# Varying a minibinder against a pre-crRNA processing endonuclease

The target is a pre-crRNA processing endonuclease.

Target sequence: MNSTITFRVWGRQALFTDPVTKIGGEKFSYQVPTYEAIKGILKSIYWKPTLIWHIDKIRVMKPIRTQSKSTKPLDWNGGNTLAIYTFLQDVEYQVQAHFTWNEYWDELKNDRNLGKHMAIAERMLERGGRQDIFLGTRDCQGYVEPCEFGSPSRDGKAGFYDDIDNLDFGLMFHSFGYPEETGKHELISRFWQANMQYGVIEFPSVNDNTGRLKTRFIRNMQPEKPFKRGENVKPVEDEAKELGL

Starting binder sequence: MSAEKFFDFLILFFGILDLMTPKERIERADEFLRDLDGGEFPEVPEEVREETRELLEEAREYAREKAREGTNEYDPEYLEELLERAEDLYERAQ

Computed backbone of the complex, before any changes:
């Protein structure tokens, strides 16, 4: 099944964090996007419970730059609370992703029309996403458009890291695994030793069996709500028709 | 942040201690302690909050010892014990 989509995503700031640091008063971006963050961008472009997005690779186009900001502190009792955020500045990535059918929702198998889903996904990408695009947090507006993977940056330049043999980023959060995608009634987390070769980060698959992806159990979890075609999931053919596809 | 989310992330932290350096363990434990001290979780019993602090402080001190020794070595049975205690705190926080 050929469900591949390629695009670029960019913005003036990004904050790609892992779950462990989200509860701290200090927030530091990873130097590059997480798999989960890119998956979130894809969901904002186009998503239905019928499909699961998989991120193959990204290409980092711009130099990795950070800037720290402090929230101006004041609380109601006159004390100061300081929050320090370290953002990435001026980011641009190229993304290659594909989807598979979500086999957990058997009732949605009649919604598995590759041509219609691809047409809608490409139309939504051309329009800049079905929903607003964010780069790790709602404070970081992002933008997307169609792009051939490997093309020049928006400025017409080669990717900044194209000639760099290898960069290691250390242990990075990859993604959560939810019951509706894994088929197990649990919440898991996934981590990996992230690297970039010639400007490209190739993510391990969520189905990786080579040991690159380190999985950890968090807790038992039930699926939240059933999806039913024609009830809480509009048939893809109807959605395509509304778009003239 | 909800207490459920806080304890989800606590389980995660203790579940990946074996993947972190002692320095990373110290920094992350400090972040958790600051959140616990600054957080308002009225649904969580005070006993559970205090035991959570003690657990985080214990994990931080263990990491400080390893940092002083200049080693990434750890006792796997001890790390598993810490995780089991975090899981117990999670259940008691419900």
């Amino acid at each position: 099944m050929n469900s591949t989509i390629t695009f670029r995503v960019w913005g003036r700031q990004a904050l790609f964090t892992d779950p462990v640091t989200k509860i701290g008063g200090e927030k530091f971006s990873y130097q590059v996007p997480t798999y989960e963050a890119i998956k979130g961008i894809l969901k904002s472009i186009y998503w239905k419970p019928t499909l699961i997005w998989h991120i193959d690779k990204i290409r980092v186009m711009k130099p990795i730059r950070t800037q720290s900001k402090s929230t101006k502190p004041l609380d109601w009792n006159g004390g100061n609370t300081l929050a320090i955020y370290t953002f990435l500045q001026d980011v641009e990535y190229q993304v290659q992703a594909h989807f598979t059918w979500n086999e957990y929702w058997d009732e949605l198998k009649n919604d598995r029309n590759l041509g219609k889903h691809m047409a809608i996904a490409e139309r939504m990408l051309e329009r800049g996403g079905r929903q607003d695009i964010f780069l790790g947090t709602r404070d970081c507006q992002g933008y997307v458009e169609p792009c051939e993977f490997g093309s020049p940056s928006r400025d017409g330049k080669a990717g900044f890291y194209d000639d760099i043999d290898n960069l290691d980023f250390g242990l990075m959060f990859h993604s959560f695994g939810y019951p509706e995608e894994t088929g197990k009634h649990e919440l898991i987390s996934r981590f990996w030793q992230a690297n970039m070769q010639y400007g490209v980060i190739e993510f391990p698959s969520v189905n990786d069996n080579t040991g690159r992806l380190k999985t950890r159990f968090i807790r038992n979890m039930q699926p939240e709500k059933p999806f039913k075609r024609g009830e809480n999931v509009k048939p893809v053919e109807d959605e395509a028709k509304e778009l003239g596809l | 942040m909800s207490a459920e989310k806080f304890f989800d992330f606590l389980i995660l932290f203790f579940g990946i201690l074996d993947l972190m350096t002692p320095k990373e363990r110290i920094e992350r434990a400090d972040e958790f302690l600051r959140d616990l001290d600054g957080g308002e979780f009225p649904e969580v019993p005070e006993e559970v909050r205090e035991e959570t602090r003690e657990l985080l402080e214990e994990a931080r001190e263990y990491a400080r010892e390893k940092a002083r020794e200049g080693t990434n070595e750890y006792d796997p049975e001890y790390l598993e014990e810490l995780l089991e205690r975090a899981e117990d705190l999670y259940e008691r926080a419900q």

Every structure and every effect on binding described here is a computed prediction rather than a measurement.

## Round 1: tyrosine 90 to lysine

Taken alone, changing the binder's tyrosine 90 to lysine may well weaken predicted binding. In helix 4, Tyr90 rests against target Arg219, whereas the lysine variant cannot be placed reliably on the target. A positive charge is probably a poorer neighbour for arginine than an aromatic ring is. The starting design remains the parent sequence, the best so far and the basis for the next comparison.

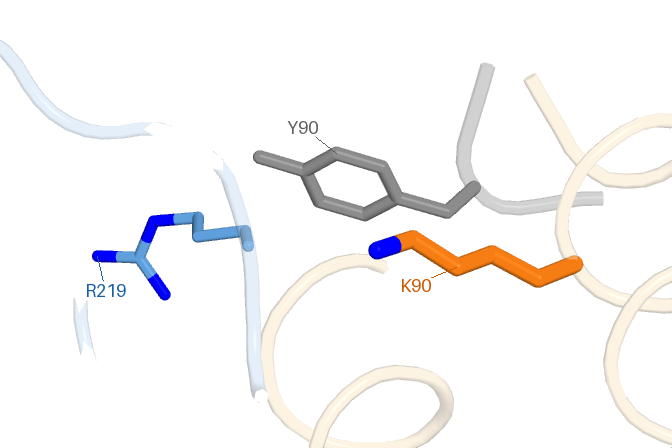
Tyrosine 90 to lysine beside target Arg219, with the old side chain gray, the new one orange and target residues blue. These views use one predicted model apiece and draw its polar contacts as dashes; the text counts only contacts that most of the models share.

## Round 2: aspartate 18 to tyrosine

Aspartate 18 to tyrosine is predicted to be affinity-reducing. The binder's Asp18, in helix 1, forms a salt bridge with target Arg216. Neutral tyrosine cannot supply that charge pairing, which may be why the variant has no clear binding position. Aspartate stays.

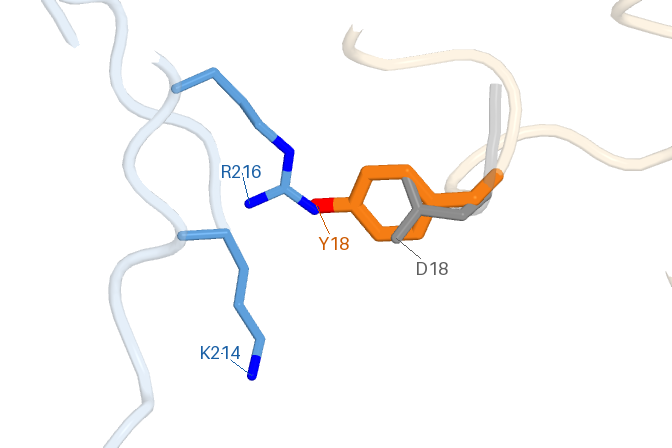
Aspartate 18 to tyrosine, overlaid on the parent's pose, with target Lys214 and Arg216.

## Round 3: positions 11, 13 and 15

Given isoleucine 11 to tyrosine, phenylalanine 13 to valine and glycine 15 to aspartate, the binder is expected to bind worse. Along its helix 1, Ile11 grazes target Phe217 and Ile218, Phe13 leans on target Val20, and the Gly15 backbone hydrogen-bonds to target Arg216. The variant's placement is uncertain. Crowding or lost hydrophobic contact could be responsible, but no substitution can be singled out, and all are dropped.

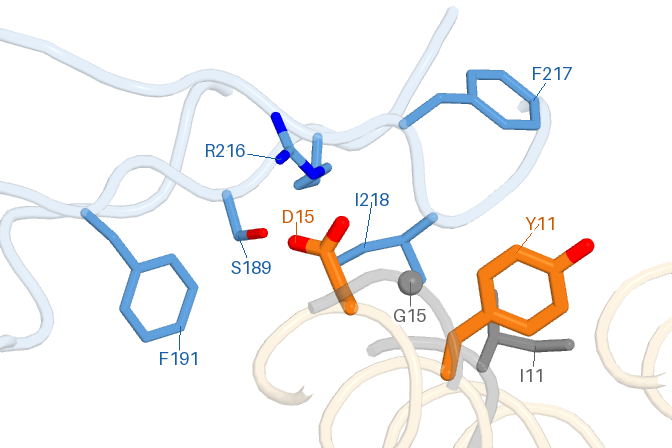
Isoleucine 11 to tyrosine and glycine 15 to aspartate, overlaid on the parent's pose, near target Phe191, Arg216, Phe217 and Ile218.

## Round 4: positions 13, 15 and 28

Phenylalanine 13 to leucine, glycine 15 to asparagine and arginine 28 to methionine together seem to hurt modelled binding. Besides altering helix 1 again, this removes the binder's Arg28, which lies against target Val20 and Thr21 from helix 2. No dependable complex emerges to show which change matters, and the parent sequence stands.

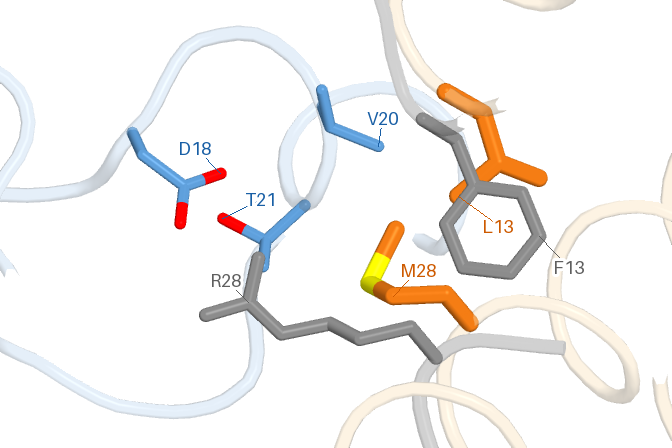
Arginine 28 to methionine and phenylalanine 13 to leucine, with target Asp18, Val20 and Thr21.

## Round 5: glutamate 31 to arginine

On its own, glutamate 31 to arginine is predicted to make binding far tighter. Glu31, in helix 2, only skims target Val20, Thr21 and Gly24, while the longer arginine settles against target Thr21 and Phe28.

Elsewhere, binder Glu4 meets target Arg219, binder Arg34 reaches target Glu26, and binder Asp35 hydrogen-bonds to the backbone of target Gly25, although binder Arg28 leaves its earlier packing partners. With target Asp18 and Glu26 nearby, a positive side chain plausibly suits this patch better than a negative one. The variant becomes the parent sequence.

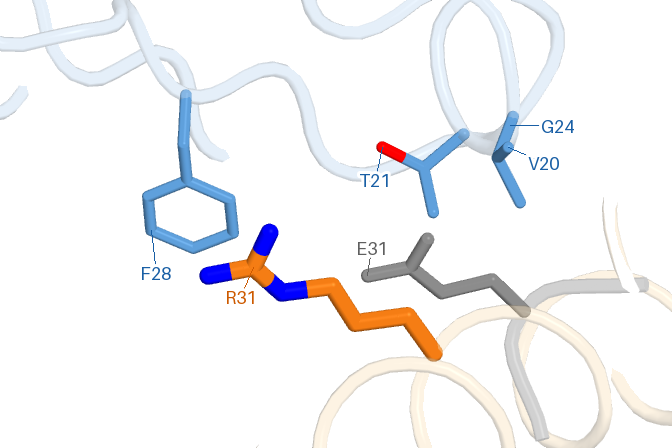
Glutamate 31 to arginine, with target Val20, Thr21, Gly24 and Phe28.

## Round 6: leucine 19 to glutamine

Leucine 19 to glutamine is computed to be strongly affinity-reducing. The binder's Leu19, in helix 1, nestles among target Leu171, Lys214 and Arg216, and its backbone hydrogen-bonds to target Gln193. With glutamine, no convincing bound arrangement appears. Lysine and arginine have long hydrocarbon stems, so this site probably wants a nonpolar partner despite its charges. Leucine stays.

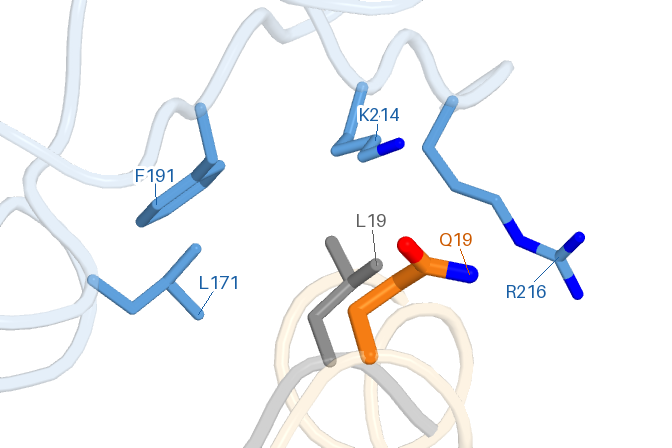
Leucine 19 to glutamine, with target Leu171, Phe191, Lys214 and Arg216.

## Round 7: isoleucine 11 to alanine

If the binder is given isoleucine 11 to alanine, it is expected to bind about the same. Ile11 only brushes target Phe217 and Ile218, and alanine sits against Ile218. Binder Leu12 shifts from target Val20 to Ile218, while binder Arg28 picks up Val20. The larger side chain looks dispensable, but the substitution is not carried forward.

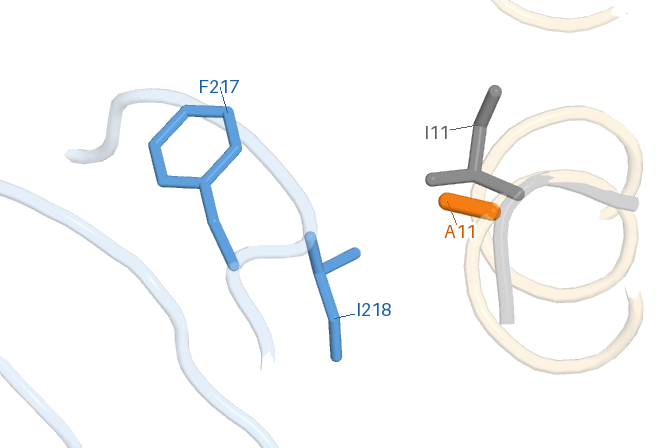
Isoleucine 11 to alanine, with target Phe217 and Ile218.

## Round 8: positions 15 and 28

Glycine 15 to glutamine with arginine 28 to histidine seems to hurt predicted binding badly. In the parent sequence, Gly15 hydrogen-bonds to target Arg216, and Arg28 now makes a salt bridge with target Asp18 and a hydrogen bond to the backbone of target Leu171. The variant finds no reliable position. Shorter, mostly neutral histidine may fail to replace arginine, or glutamine may crowd helix 1. Neither is kept.

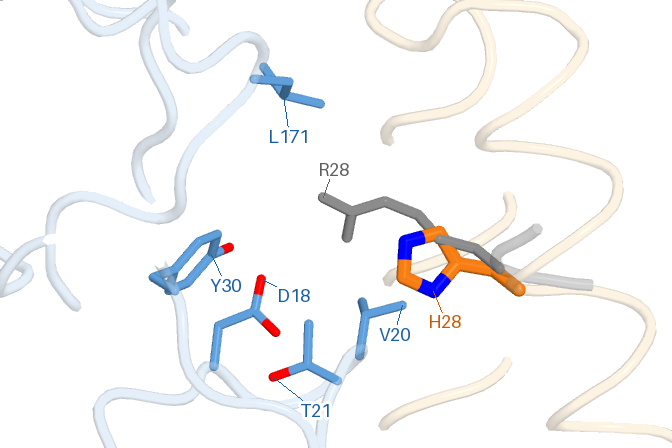
Arginine 28 to histidine, with target Asp18, Val20, Thr21, Tyr30 and Leu171.

## Round 9: glutamate 4 to glutamine

Taken alone, glutamate 4 to glutamine may well tighten modelled binding. This helix 1 residue still lies against target Arg219 but gives up the salt bridge, and binder Arg34 no longer packs against target Glu26. These losses do not explain the gain. Gln4 enters the parent sequence.

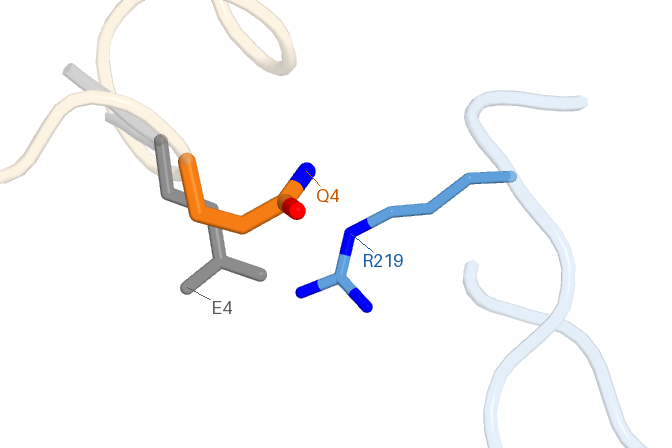
Glutamate 4 to glutamine, with target Arg219.

## Round 10: glutamate 40 to glutamine

Glutamate 40 to glutamine is predicted to be strongly affinity-reducing. From a binder loop, Glu40 lightly touches target Ile23, Gly24 and Gly25, whereas glutamine makes no consistent contact. Binder Arg28 and Phe32 gain contact with target Val20. Such modest changes leave the large drop unexplained, and glutamate stays.

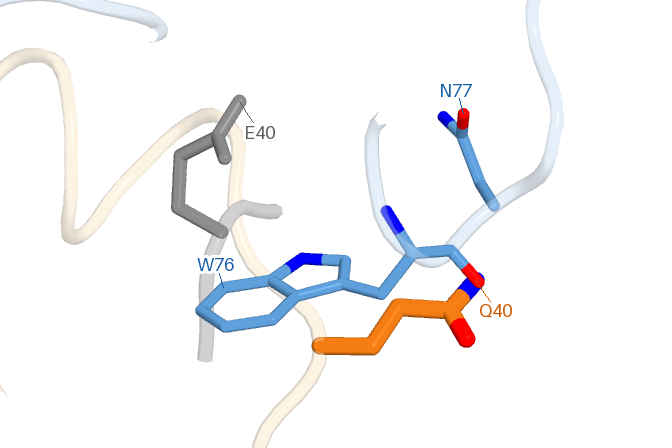
Glutamate 40 to glutamine, with the old binder overlaid on the new pose and target Trp76 and Asn77 drawn.

## Round 11: positions 4, 32 and 35

Given glutamine 4 to glutamate, phenylalanine 32 to histidine and aspartate 35 to isoleucine, the binder is expected to bind better. Its Glu4 restores the salt bridge with target Arg219. In helix 2, His32 rests on target Val20, which phenylalanine only grazed, and Ile35 trades hydrogen bonds to the target backbone at Gly24 and Gly25 for contact with Val20, while still touching Gly24.

Helix 1 contacts shift too, with binder Lys5 gaining target Ile23 and binder Leu12 losing target Phe191, among others. Better coverage of hydrophobic Val20 is a plausible reason for the gain, though no substitution earns individual credit. All three are carried forward.

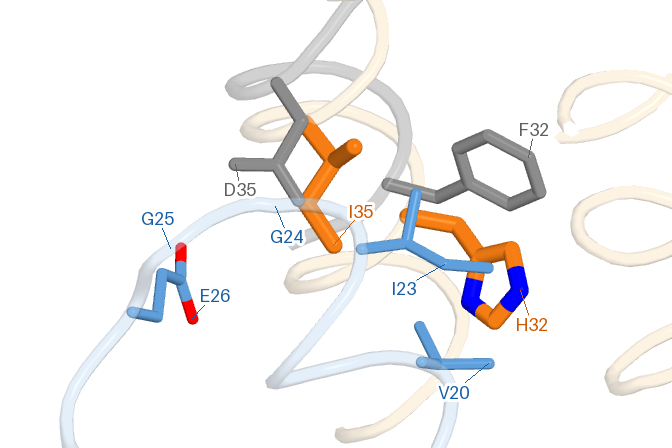
Aspartate 35 to isoleucine and phenylalanine 32 to histidine, with target Val20 and Ile23 through Glu26.

## Round 12: isoleucine 11 to tryptophan

Isoleucine 11 to tryptophan seems to hurt computed binding. Either side chain contacts target Ile218, and binder Phe7 now joins in, but binder Arg31 loses a salt bridge it has formed with target Asp18. The bulky ring may nudge the binder enough to disturb helix 2. The parent sequence is unchanged.

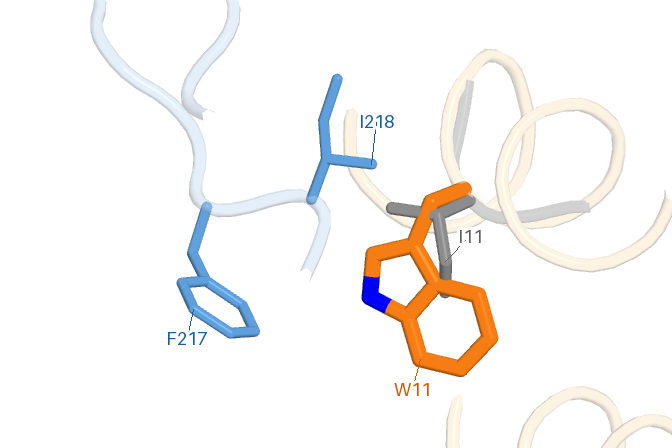
Isoleucine 11 to tryptophan, with target Phe217 and Ile218.

## Round 13: positions 19, 28 and 31

Taken together, leucine 19 to aspartate, arginine 28 to methionine and arginine 31 to serine may well leave predicted binding far weaker. In the parent sequence, Leu19 fits among target Leu171, Phe191, Lys214 and Arg216, and both binder arginines pair with target Asp18. The variant has no trustworthy placement, perhaps because it sacrifices hydrophobic packing and charge pairing at once. It is set aside.

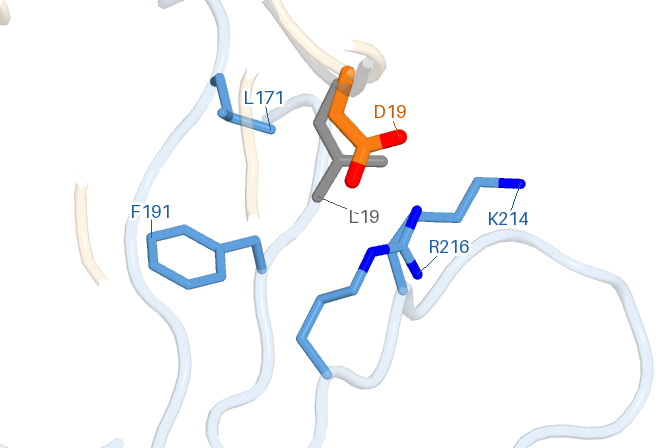
Leucine 19 to aspartate, overlaid on the parent's pose, with target Leu171, Phe191, Lys214 and Arg216.

## Round 14: glutamate 24 to arginine

Glutamate 24 to arginine is modelled as strongly affinity-reducing. From helix 2, Glu24 hydrogen-bonds to the backbone of target Leu171, while arginine merely brushes target Phe169. Binder Arg28 loses its hydrogen bond to target Tyr30, and binder Arg31 its bridge to target Asp18, although helix 1 gains some packing. Arginine's side chain cannot accept a hydrogen bond as glutamate's does, which may unsettle helix 2. Glutamate stays.

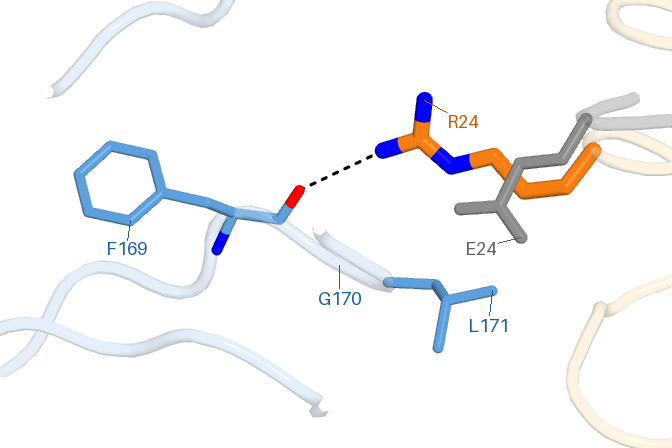
Glutamate 24 to arginine, with target Phe169, Gly170 and Leu171.

## Round 15: glutamate 24 to lysine

If the binder is given glutamate 24 to lysine, it is expected to bind worse. Lysine finds no lasting partner to replace target Leu171, and the same polar links from binder Arg28 and Arg31 disappear. This fits a need for a hydrogen bond acceptor, and the parent sequence holds.

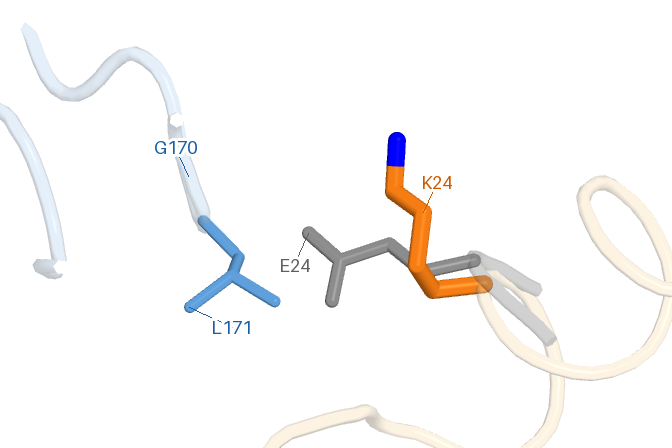
Glutamate 24 to lysine, with target Gly170 and Leu171.

## Round 16: glutamate 24 to asparagine

Glutamate 24 to asparagine seems to hurt predicted binding. The hydrogen bond to target Leu171 fades to a glancing touch, with no changes elsewhere. Asparagine can accept hydrogen bonds but is shorter and uncharged, so reach or negative charge probably matters too. It is not kept.

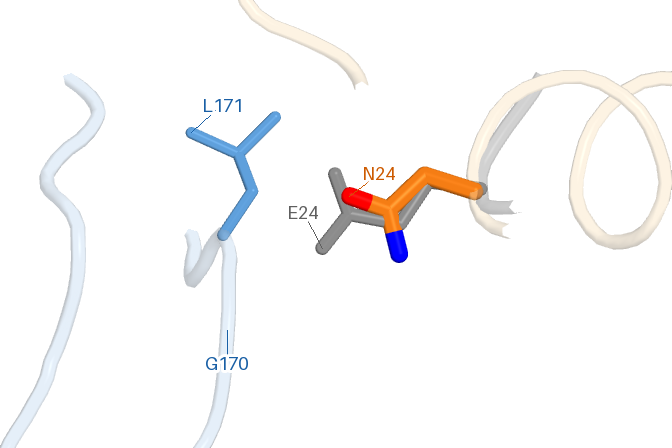
Glutamate 24 to asparagine, with target Gly170 and Leu171.

## Round 17: positions 24 and 35

As a pair, glutamate 24 to aspartate and isoleucine 35 to valine may well loosen modelled binding. Binder Asp24 keeps the charge but scarcely reaches target Leu171, and binder Val35 touches target Ile23 instead of Val20. Binder Gly15 and Arg31 lose their links to target Arg216 and Asp18, respectively. Length again appears important at position 24, though valine may share the blame. Both are dropped.

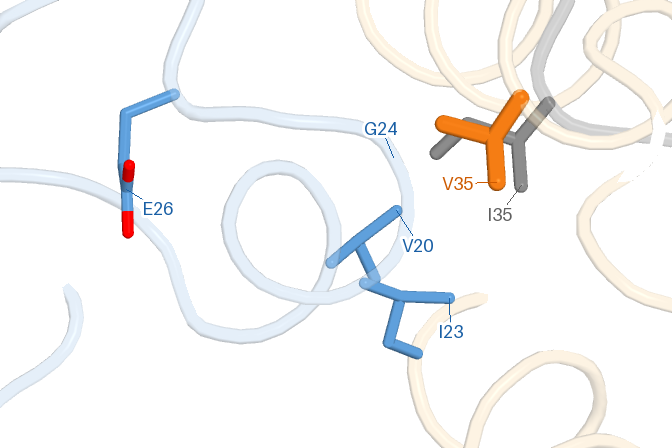
Isoleucine 35 to valine, with target Val20, Ile23, Gly24 and Glu26.

## Round 18: positions 7 and 11

Phenylalanine 7 to valine with isoleucine 11 to alanine is predicted to be affinity-enhancing. The smaller helix 1 residues keep their contacts with target Arg219 and Ile218, respectively. Binder Asp8 shifts its packing from target Arg219 to Ile218, binder Phe9 gains target Ile23, and binder Leu12 takes over target Phe191 from binder Leu19.

Less bulk may let the helix seat more snugly. Alanine alone was neutral in an earlier parent sequence and valine is untested alone, so the credit belongs to the pair. Both are kept.

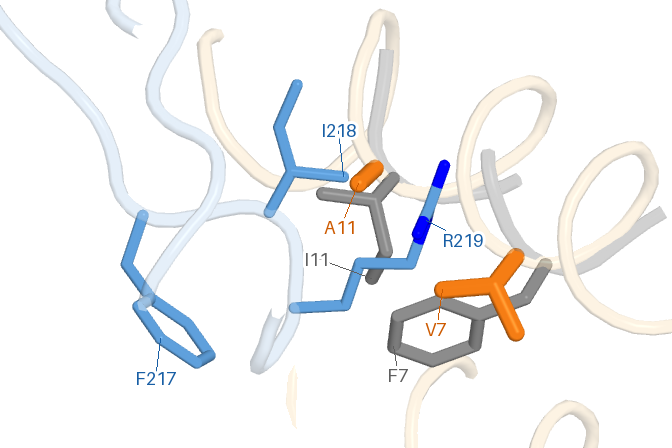
Phenylalanine 7 to valine and isoleucine 11 to alanine, with target Phe217, Ile218 and Arg219.

## What this target wants from a binder

The round 18 variant is the best overall, with a confidently modelled interface and far better predicted binding than the start. It differs from the start by Val7, Ala11, Arg31, His32 and Ile35.

Final binder sequence: MSAEKFVDFLALFFGILDLMTPKERIERADRHLRILDGGEFPEVPEEVREETRELLEEAREYAREKAREGTNEYDPEYLEELLERAEDLYERAQ

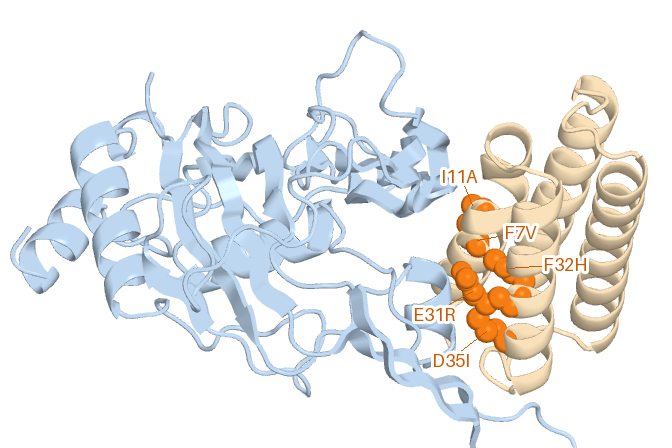
The final complex, with the target pale blue, the binder pale orange and side chains that differ from the start as orange spheres.

The predictions favor a hydrophobic face on binder helix 1, where Phe9, Leu12, Ile16 and Leu19 cover a target surface running from Val20 and Ile23 to Leu171 and Phe191. Of these binder residues, only Leu19 is tested directly. Acidic side chains flank that face: binder Asp18 pairs with target Arg216, and binder Glu4 and Asp8 with target Arg219, although position 4 does not appear to need its charge. Small nonpolar residues suit binder positions 7 and 11 together.

On helix 2, the predictions favor glutamate at position 24 to reach the backbone of target Leu171, arginines at 28 and 31 facing target Asp18, and His32 with Ile35 over target Val20.

They disfavor polar residues at binder position 19, shorter or positive ones at 24, tryptophan at 11, tyrosine at 18, glutamine at 40 and lysine at 90. Binder Phe13 and Gly15 also look worth keeping, though their replacements appear only alongside other substitutions.